The target is a GAF domain-containing protein from Luteimonas.

Target sequence: MKQTTLHQLTALVEAGRLPGALETLNLLSGCRFTAFFRFDAAELRNLVIVDRLDPYAATMEAVPVDQTYCVFVQQSRDAFLVDDARADLRLEGHPKRPVVQTYVGFPVSSRDALFGTICHFDYDVVEVPQDVVELTRAFASTFEPLGAVTALRQALDRRLESLRLMSGEILLASTTRAEAREAFEEYAEPLRREAGRMLDDVTARAFHNSIDALASTFETLAADPPRAASGIGLG

Starting binder sequence: PSYRQILALFFLITRFIMLKDLFLSLVEEKDDDDDDDDDDIEAFIKIVEERLDEIYEEIIDLIEEMKEEQ

The two are predicted to dock like this:
């Protein structure tokens, strides 16, 4: 029964691991993409995207909702399912009909207000198994979007705080700026990557700026040692 | 092999492990609940198994690609 799987996905969201829950759904769907979008007036904002072919997919800029099939979820407040866009007359004239061939999208609500969508989609025709359609429907209907977004931001904030503490240890342990920056970036790069994938452009920029501010403390360290051949007499 | 290929390989392996854990938990649940609902579980287990096979083939293909790009 899919009930155990739904419980596991919900537990991941409550633990601040929404991207992990969406990744599980994505793998089950067979689609290239699974995403959590927010409606913001006439715009659609990507909050989390899973791209099966590109684990480094960046957060997309906001786009007009009517440039996406999510407009049909917004209008109906109900699921919108497209097996093959070329055969679906509802999509006549839609700008994404030549591009997005499969779409399975479900409304996400908070306190009875429409918040956004959770959807699977692909540039090719993909058969999403009916059991996975229903699992995604159930997940979207039980998914609490404001709590999930808060948990996601709190998890990223905790990782930034851990990086801040580590930057202090690196500063104390390092001799040169290059040494400190190399050590720091080993720990910072995963956080930069995750923030860029999971957050909108504005929030992701703020996270990058905070990480860069931590690295700026290394300016107090010496520059790289001079090259051996030129070290003498250049005082 | 490129840095991007190495990270893609680890990404695929992580996905394989995650789905394998799900598969094993579903098989264990089926064995414990020898009940009329087994047909629903069997169908879902087959979906998970198919996805595992697909990821395994992607891992193999990536490894072969990395060897050929030496």
């Amino acid at each position: 029964m899919k009930q155990t799987t739904l419980h596991q996905l919900t537990a991941l969201v409550e633990a601040g691991r929404l991207p992990g829950a969406l990744e599980t759904l994505n793998l089950l769907s067979g689609c290239r993409f699974t995403a959590f979008f927010r409606f913001d007036a006439a715009e659609l904002r990507n909050l989390v995207i899973v791209d099966r072919l590109d684990p480094y997919a960046a957060t997309m800029e906001a786009v007009p909702v009517d440039q996406t099939y999510c407009v049909f979820v917004q209008q109906s407040r109900d699921a919108f399912l497209v097996d093959d866009a070329r055969a679906d007359l509802r999509l006549e004239g839609h700008p994404k009909r030549p591009v997005v061939q499969t779409y399975v999208g479900f409304p996400v609500s908070s306190r009875d207000a429409l918040f956004g969508t959770i959807c699977h989609f692909d540039y090719d025709v993909v058969e999403v198994p009916q059991d996975v359609v229903e699992l995604t429907r159930a997940f979207a209907s039980t998914f609490e979007p404001l709590g999930a977004v808060t948990a996601l931001r709190q998890a990223l904030d905790r990782r930034l705080e851990s990086l801040r503490l580590m930057s202090g240890e690196i500063l104390l342990a390092s001799t040169t700026r290059a040494e400190a920056r190399e050590a720091f970036e080993e720990y910072a790069e995963p956080l930069r990557r995750e923030a860029g994938r999971m957050l909108d452009d504005v929030t992701a920029r703020a996270f990058h700026n905070s990480i860069d501010a931590l690295a700026s403390t290394f300016e107090t360290l010496a520059a790289d040692p001079p090259r051996a051949a030129s070290g003498i007499g250049l005082g | 092999p490129s840095y991007r290929q190495i990270l893609a390989l680890f990404f695929l392996i992580t996905r394989f492990i995650m789905l394998k854990d799900l598969f094993l938990s579903l098989v264990e649940e089926k064995d414990d609940d020898d009940d009329d609902d087994d047909d629903d579980i069997e169908a879902f287990i087959k979906i998970v198994e198919e996805r595992l096979d697909e990821i395994y083939e992607e891992i193999i293909d990536l490894i072969e690609e990395m060897k050929e790009e030496q």

Every structure and every verdict on binding below was computed, not measured in a lab.

## Design 1: L7G, F11Y, I47S, E58I

This design made four swaps in the starting binder: L7G and F11Y on helix 1, I47S and E58I on helix 2. Note on the set: predicted binding went down, by a wide margin. In the parent sequence, L7 sat against the target's Y56, F11 against its P55 and I47 against its P129, while E58 formed a salt bridge with its R52. The model could not place the new side chains reliably. Glycine and serine offer much less greasy surface than leucine and isoleucine, which may be part of the problem, but the four swaps can't be separated. The starting binder stayed the parent.

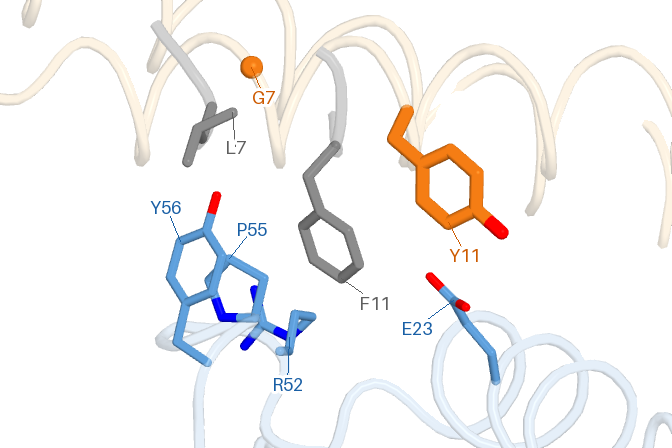
Close-up of L7G and F11Y laid onto the earlier pose, with old side chains in gray, new ones in orange and the target's residues, including P55 and Y56, in blue. Throughout, dashed lines are the polar contacts of just the one model drawn; some don't hold up in repeat predictions, and the text doesn't count them.

## Design 2: L7I, I41L, R51N

The swaps here were L7I on helix 1, with I41L and R51N on helix 2. As for this trio, the binder ended up with far worse predicted binding. L7 had rested on the target's Y56 and I41 on its M1. R51 did more: its side chain hydrogen-bonded to the backbone of the target's L27 and L28 and lay against both residues. None of these contacts could be confirmed in the new model. Asparagine is shorter than arginine and carries no charge, so it probably could not replace R51. The parent was unchanged.

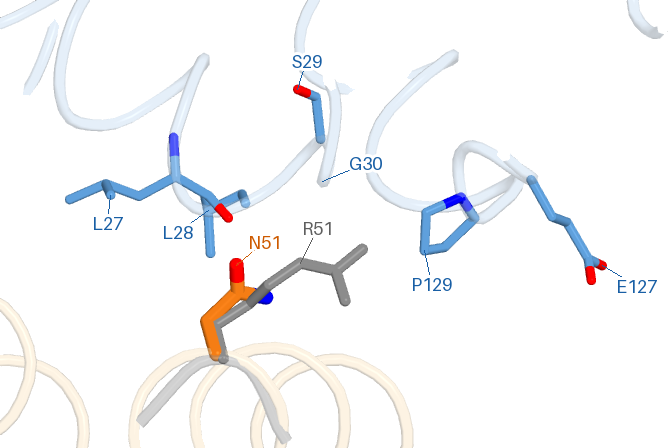
Close-up of R51N laid onto the earlier pose, near the target's L27 and L28.

## Design 3: F11Y, E29Q, R51E, E58L

Four swaps went in together: F11Y and E29Q on helix 1, R51E and E58L on helix 2. Logged as a group, their predicted affinity for the target worsened sharply. The parent's F11 touched the target's P55, E29 hydrogen-bonded to its T4, R51 held the backbone at L27 and L28, and E58 paired with R52. The new model supported none of these with any certainty. R51E reverses a charge as well as shortening the side chain, a likely handicap, though the group hides each swap's share. The parent carried on as before.

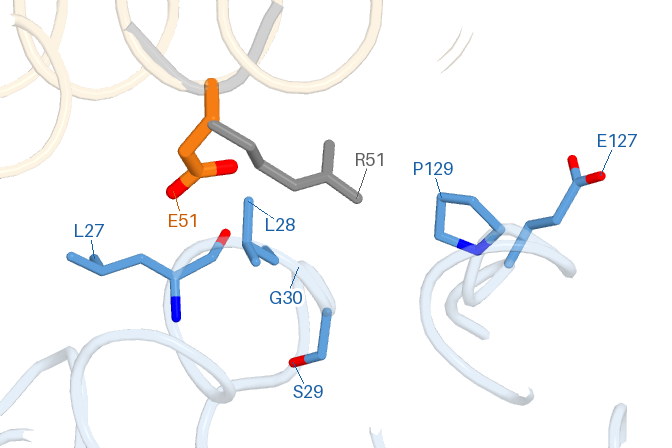
Close-up of R51E laid onto the earlier pose, with the target's L27, L28 and nearby residues.

## Design 4: F11Y

This design changed one residue, F11Y, in the middle of helix 1. On the matter of this swap, predicted binding suffered, though less drastically than in the designs before it. F11 had been in contact with the target's P55, and the model gave no dependable position for the tyrosine that replaced it. The two side chains share an aromatic ring and differ by one hydroxyl group. The contacts alone don't explain the drop. The parent kept its phenylalanine.

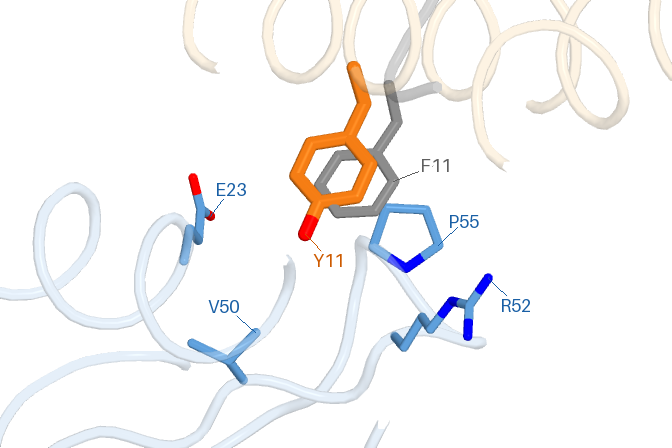
Close-up of F11Y beside the target's P55 and R52.

## Design 5: R15Q, F44Q, E58R

R15Q on helix 1 was combined with F44Q and E58R on helix 2. For this variant, we'd expect binding to be weaker than the parent's. R15 had lain along the target's L27 and R52, F44 had covered its K2 and D131, and E58 had made the salt bridge to R52. No clear replacement contacts emerged. E58R puts a positive charge where a negative one had faced the target's positively charged R52, so repulsion there is a reasonable suspicion. The starting binder remained the parent.

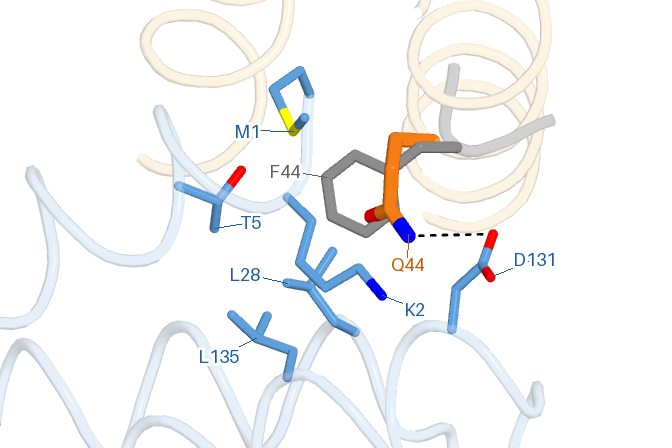
Close-up of F44Q among the target's K2, T5, L28, D131 and L135.

## Design 6: L7D

A single swap, L7D, replaced a greasy residue near the start of helix 1 with an acidic one. Taken alone, the L7D variant may well bind the target more tightly than the parent, according to the prediction. L7 had only packed against the target's Y56, while D7 formed a hydrogen bond with that same tyrosine. Y56 has a polar hydroxyl as well as a ring, so a polar partner plausibly suits it better. L7D was carried forward into the parent sequence.

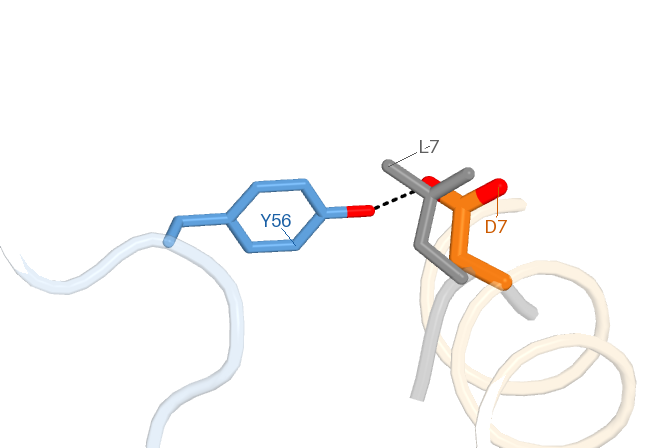
Close-up of L7D at the target's Y56.

## Design 7: D37E, F44Y, R51H

With D7 now in the parent, this design added D37E in the loop between the helices, plus F44Y and R51H on helix 2. Note on the three: predicted binding went down, and steeply. D37 had no steady contact with the target to lose. F44 had nestled against the target's T5, L28 and L135, and R51 still held the backbone of L27 and L28. Neither new side chain settled into a believable position. Histidine is shorter than arginine and often uncharged, so it was probably a poor stand-in at 51. The parent stayed put.

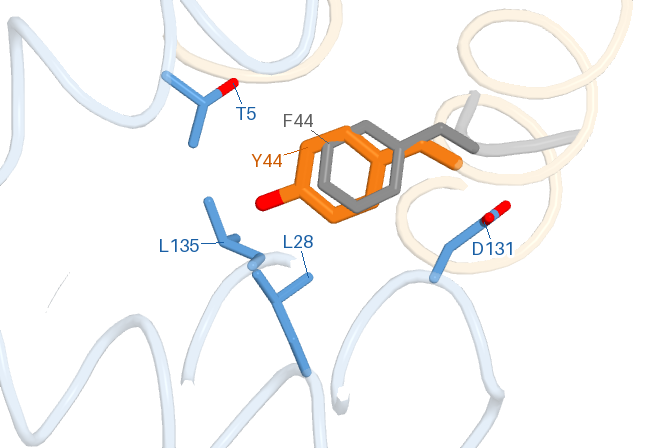
Close-up of F44Y laid onto the earlier pose, near the target's T5, L28 and L135.

## Design 8: D7I, E29A, I41L, R51N

Here D7I and E29A on helix 1 joined I41L and R51N on helix 2. As for this foursome, the binder ended up far worse at binding in the prediction. D7 had its hydrogen bond to the target's Y56, E29 had one to T4, and R51 had its grip on the L27 and L28 backbone. I41 no longer had a steady contact. Isoleucine and alanine cannot hydrogen-bond through their side chains, so at least two polar links were probably given up. Nothing was carried forward.

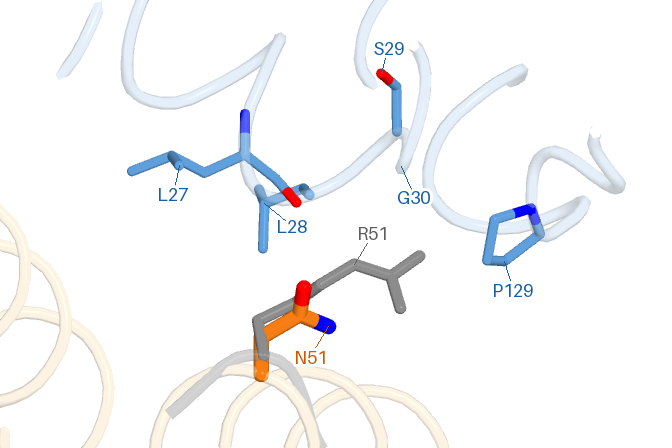
Close-up of R51N laid onto the earlier pose, with the target's L27, L28 and G30.

## Design 9: I55L

This was a lone swap on helix 2, I55L, between two side chains of the same size and greasiness. Logged on its own, its predicted affinity for the target worsened markedly. I55 had made only slight contact with the target's L27, and the model could not say with confidence where L55 went. So small a contact doesn't account for so large a drop, and the cause remains open. Isoleucine stayed in the parent.

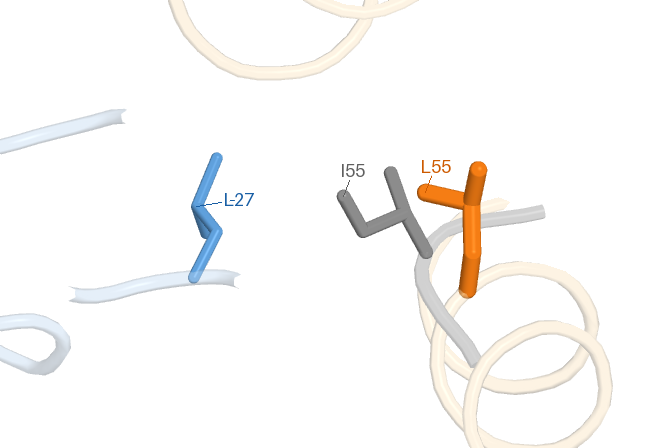
Close-up of I55L laid onto the earlier pose, next to the target's L27.

## Design 10: F11Y, R15Q, D37E, V48A

F11Y and R15Q on helix 1 came with D37E in the loop and V48A on helix 2. On the matter of this combination, predicted binding improved. Y11 kept contact with the target's P55, spread onto R52, L53 and D54, and hydrogen-bonded to the backbone of D51. Q15 still lay on L27 and R52 and kept its hydrogen bond to the R52 backbone, adding another to the R52 side chain. E37 touched nothing steadily, and A48 lost a faint contact with L28.

There were costs: L22 and F44 left the target's T5, and S25 lost a hydrogen bond to Q8. R15Q also removed a positive charge beside the target's R52, which may have helped. All four swaps entered the parent, with no way to rank them.

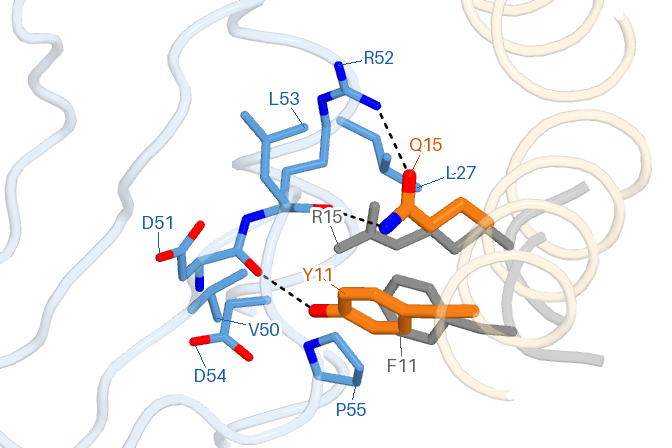
Close-up of F11Y and R15Q along the target's D51, R52, L53, D54 and P55.

## Design 11: R4Y, A8L, L22F

All three swaps sat on helix 1: R4Y and A8L near its start, L22F further along. For this variant, we'd expect binding to be stronger than the parent's. R4 and A8 had made no steady contact. Y4 now lay on the target's P55 and Y56 and hydrogen-bonded to the backbone of L53, while L8 covered L53 and P55. L22 had touched only L28; F22 reached T5 and T24 as well. Larger, greasier side chains probably used this surface better, though the swaps were never tested apart. All three joined the parent.

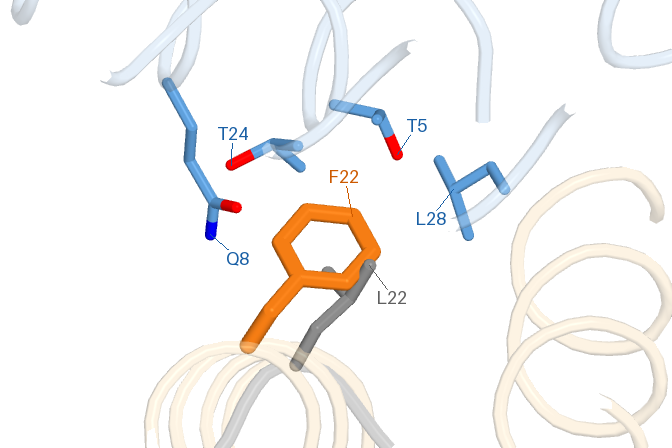
Close-up of L22F by the target's T5, T24 and L28.

## Design 12: L19I, I47L, A48R, R51L

L19I on helix 1 was grouped with I47L, A48R and R51L on helix 2. Taken together, these swaps may well bind the target far less tightly than the parent, the prediction suggests. L19 had packed against the target's L27, and I47 against L28, P129 and V132. A48 had only grazed L28. R51 had hydrogen-bonded to the L27 backbone while covering L27, L28 and G30. The new arrangement could not be trusted. Leucine at 51 keeps some greasy surface but cannot make arginine's hydrogen bond, a likely weakness. The parent was retained.

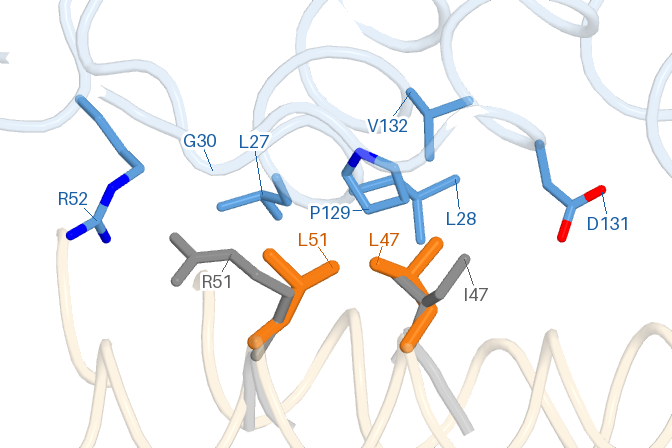
Close-up of I47L and R51L laid onto the earlier pose, near the target's L27, L28, P129 and V132.

## Design 13: Y3L, M18L, D40Y, E58M

Y3L and M18L changed helix 1, and D40Y and E58M changed helix 2. Note on this group: predicted binding stayed about level. L3 made the same glancing contact with the target's Y56 as Y3 had. L18 kept M18's contact with E23 and added L27. D40 had sat near the target's D131, two negative charges close together; Y40 instead hydrogen-bonded to T5. Losing E58 cost the salt bridge to R52, leaving M58 a light touch on R52 and L53.

Elsewhere, R51 gained a hydrogen bond to the S29 backbone and Q15 lost its bond to the R52 side chain. The gains and losses may have cancelled out. The parent was not replaced.

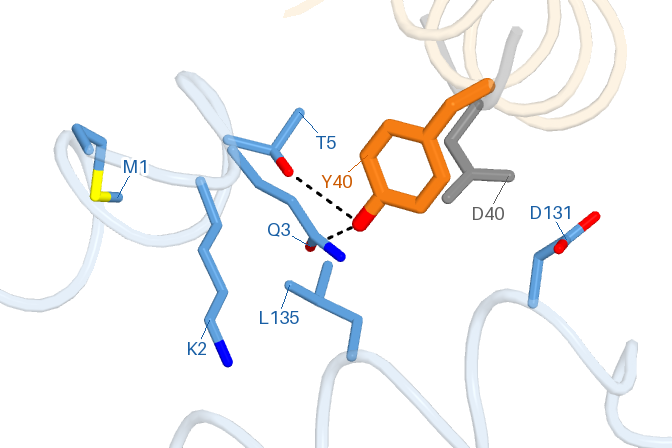
Close-up of D40Y near the target's T5 and D131.

## Design 14: Y11F, Q15R, A48V, E58K

Y11F, Q15R and A48V returned three positions to their starting residues, and E58K was new. As for the package, the binder ended up with much worse predicted binding. Y11 had hydrogen-bonded to the target's D51 backbone and rested on R52, D54 and P55. Q15 had bonded to R52 through both backbone and side chain, and E58 had paired with R52. None of this could be recovered with confidence. Q15R and E58K both bring positive charge towards R52, so repulsion may have contributed. The parent held.

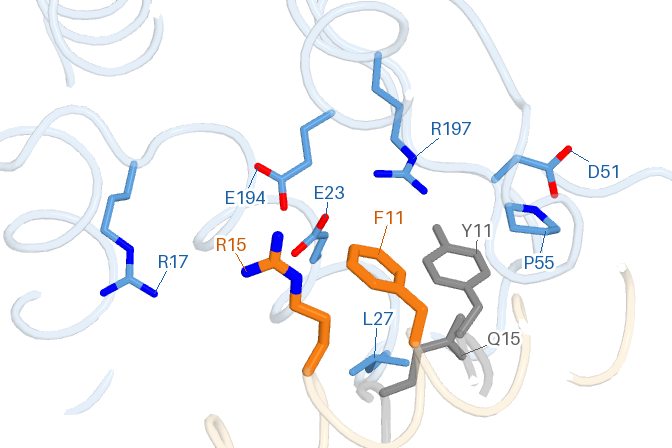
Close-up of Y11F and Q15R laid onto the earlier pose, with the target's L27, D51 and P55.

## Design 15: Q15R, D40E, A48I, R51N

Q15R on helix 1 was tried with D40E, A48I and R51N on helix 2. Logged as a set, their predicted affinity for the target worsened by a large margin. At stake were Q15's hydrogen bonds to the target's R52 and R51's bond to the L27 backbone, along with its cover over L27, L28 and G30. A48 had barely met L28. D40E keeps a negative charge near the target's D131, so it was unlikely to relieve any repulsion there. The new contacts were unclear, and the parent went on unchanged.

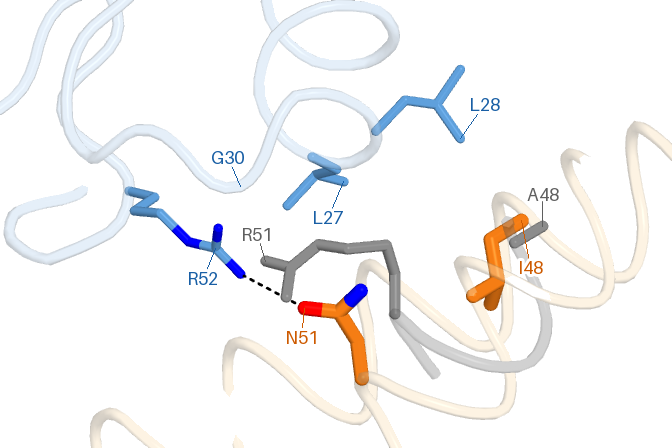
Close-up of A48I and R51N near the target's L27, L28 and G30.

## Design 16: Q15S, M18R, D38A

This design paired Q15S and M18R on helix 1 with D38A in the loop. On the matter of these three, predicted binding suffered badly. Q15 had bonded to the target's R52 and lain across L27, M18 had packed on E23, and D38 had rested against M1. The model offered no firm home for the replacements. Serine is shorter than glutamine and may not reach as far, but the grouping leaves the main culprit unknown. No swap was kept.

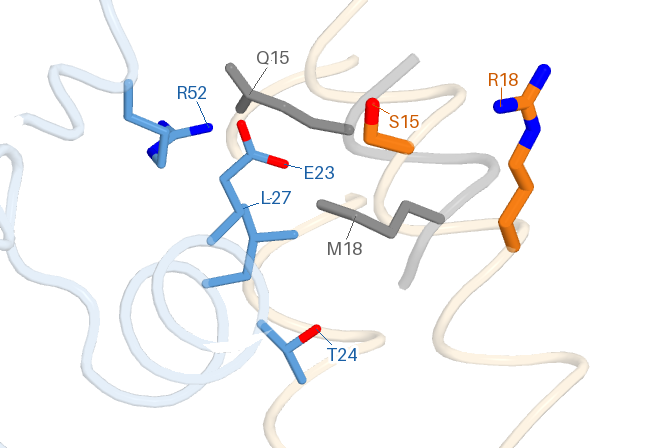
Close-up of Q15S and M18R laid onto the earlier pose, by the target's E23, L27 and R52.

## Design 17: R51N

R51N was the only change, in the middle of helix 2. For this variant, we'd expect binding to be far weaker than the parent's. R51 had hydrogen-bonded to the backbone of the target's L27 and covered L27, L28 and G30; N51 had no reliably modelled contacts. With nothing else altered, the predicted loss belongs to this swap. Asparagine's shorter, uncharged side chain is the likeliest reason. Arginine stayed.

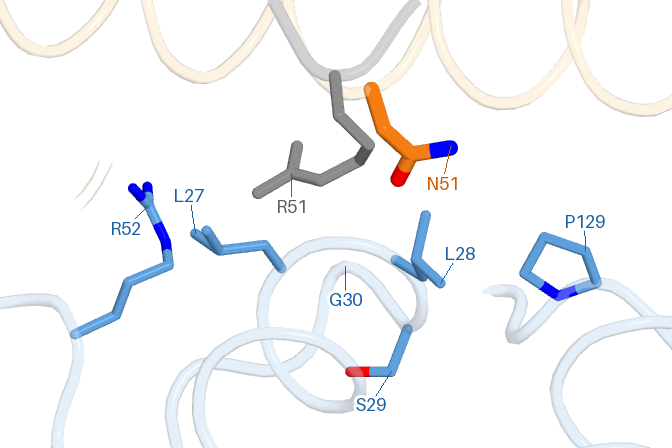
Close-up of R51N laid onto the earlier pose, around the target's L27, L28 and G30.

## Design 18: M18R

The last design made one swap, M18R, on helix 1. Taken alone, the M18R variant may well bind the target about as tightly as the parent, by the prediction. M18 had packed on the target's E23. R18 did too, adding a salt bridge with E23, contact with L27 and a hydrogen bond to the G20 backbone. The contacts don't explain why these additions brought no predicted gain. The parent kept its methionine.

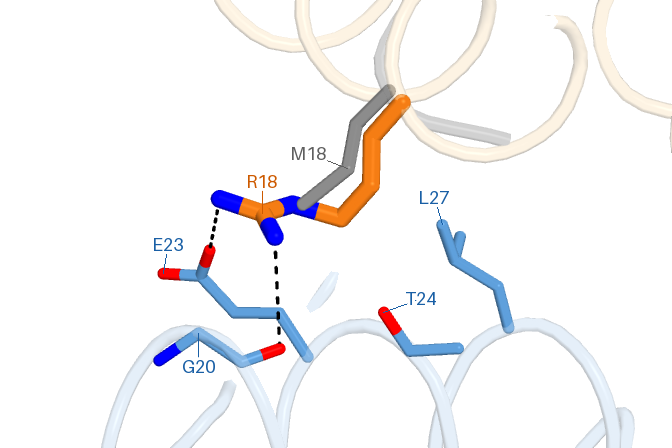
Close-up of M18R near the target's G20, E23 and L27.

## The final design

The best design was therefore the parent that emerged from design 11, with predicted binding far better than the starting binder's.

Final binder sequence: PSYYQIDLLFYLITQFIMLKDFFLSLVEEKDDDDDDEDDDIEAFIKIAEERLDEIYEEIIDLIEEMKEEQ

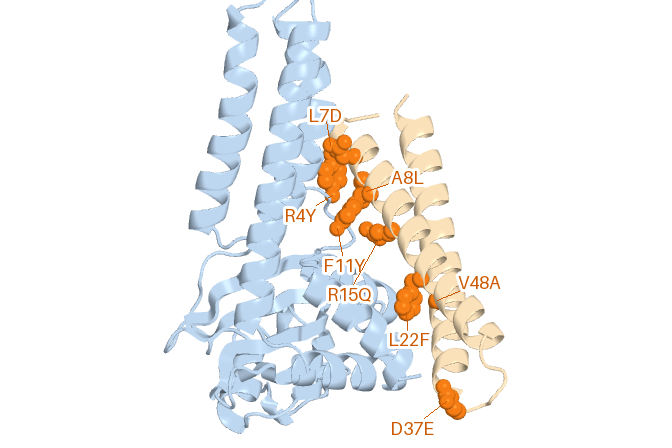
The whole final complex, with the target in pale blue, the binder in pale orange and the side chains that differ from the start as orange spheres.

## What this target wants from a binder

The predictions favor a long, positively charged arginine at binder position 51, against the target's L27, L28 and G30. Asparagine failed there alone, and glutamate, histidine and leucine appeared only in failing groups.

Around the target's Y56, they favor aspartate at position 7, the one gain isolated to a single swap. Along the target's D51 to P55 stretch, they favor tyrosine at 11 with glutamine at 15, a pairing that succeeded within a group. Tyrosine at 11 did worse alone in the starting binder, so its value seems to depend on its surroundings. Tyrosine at 4, leucine at 8 and phenylalanine at 22 extend the aromatic and greasy contact, but their credit is shared.

On helix 2, phenylalanine at 44 and isoleucine at 47 are sensible to keep, since their replacements appeared only in losing groups. Isoleucine at 55 is also worth keeping, for reasons the contacts don't reveal. Glutamate at 58 suits the target's R52. Methionine was tolerated there in one group, while lysine and arginine appeared only in losing ones, so extra positive charge near R52 is best avoided. Position 18 looks more forgiving: arginine alone matched methionine, and leucine was tolerated within a group.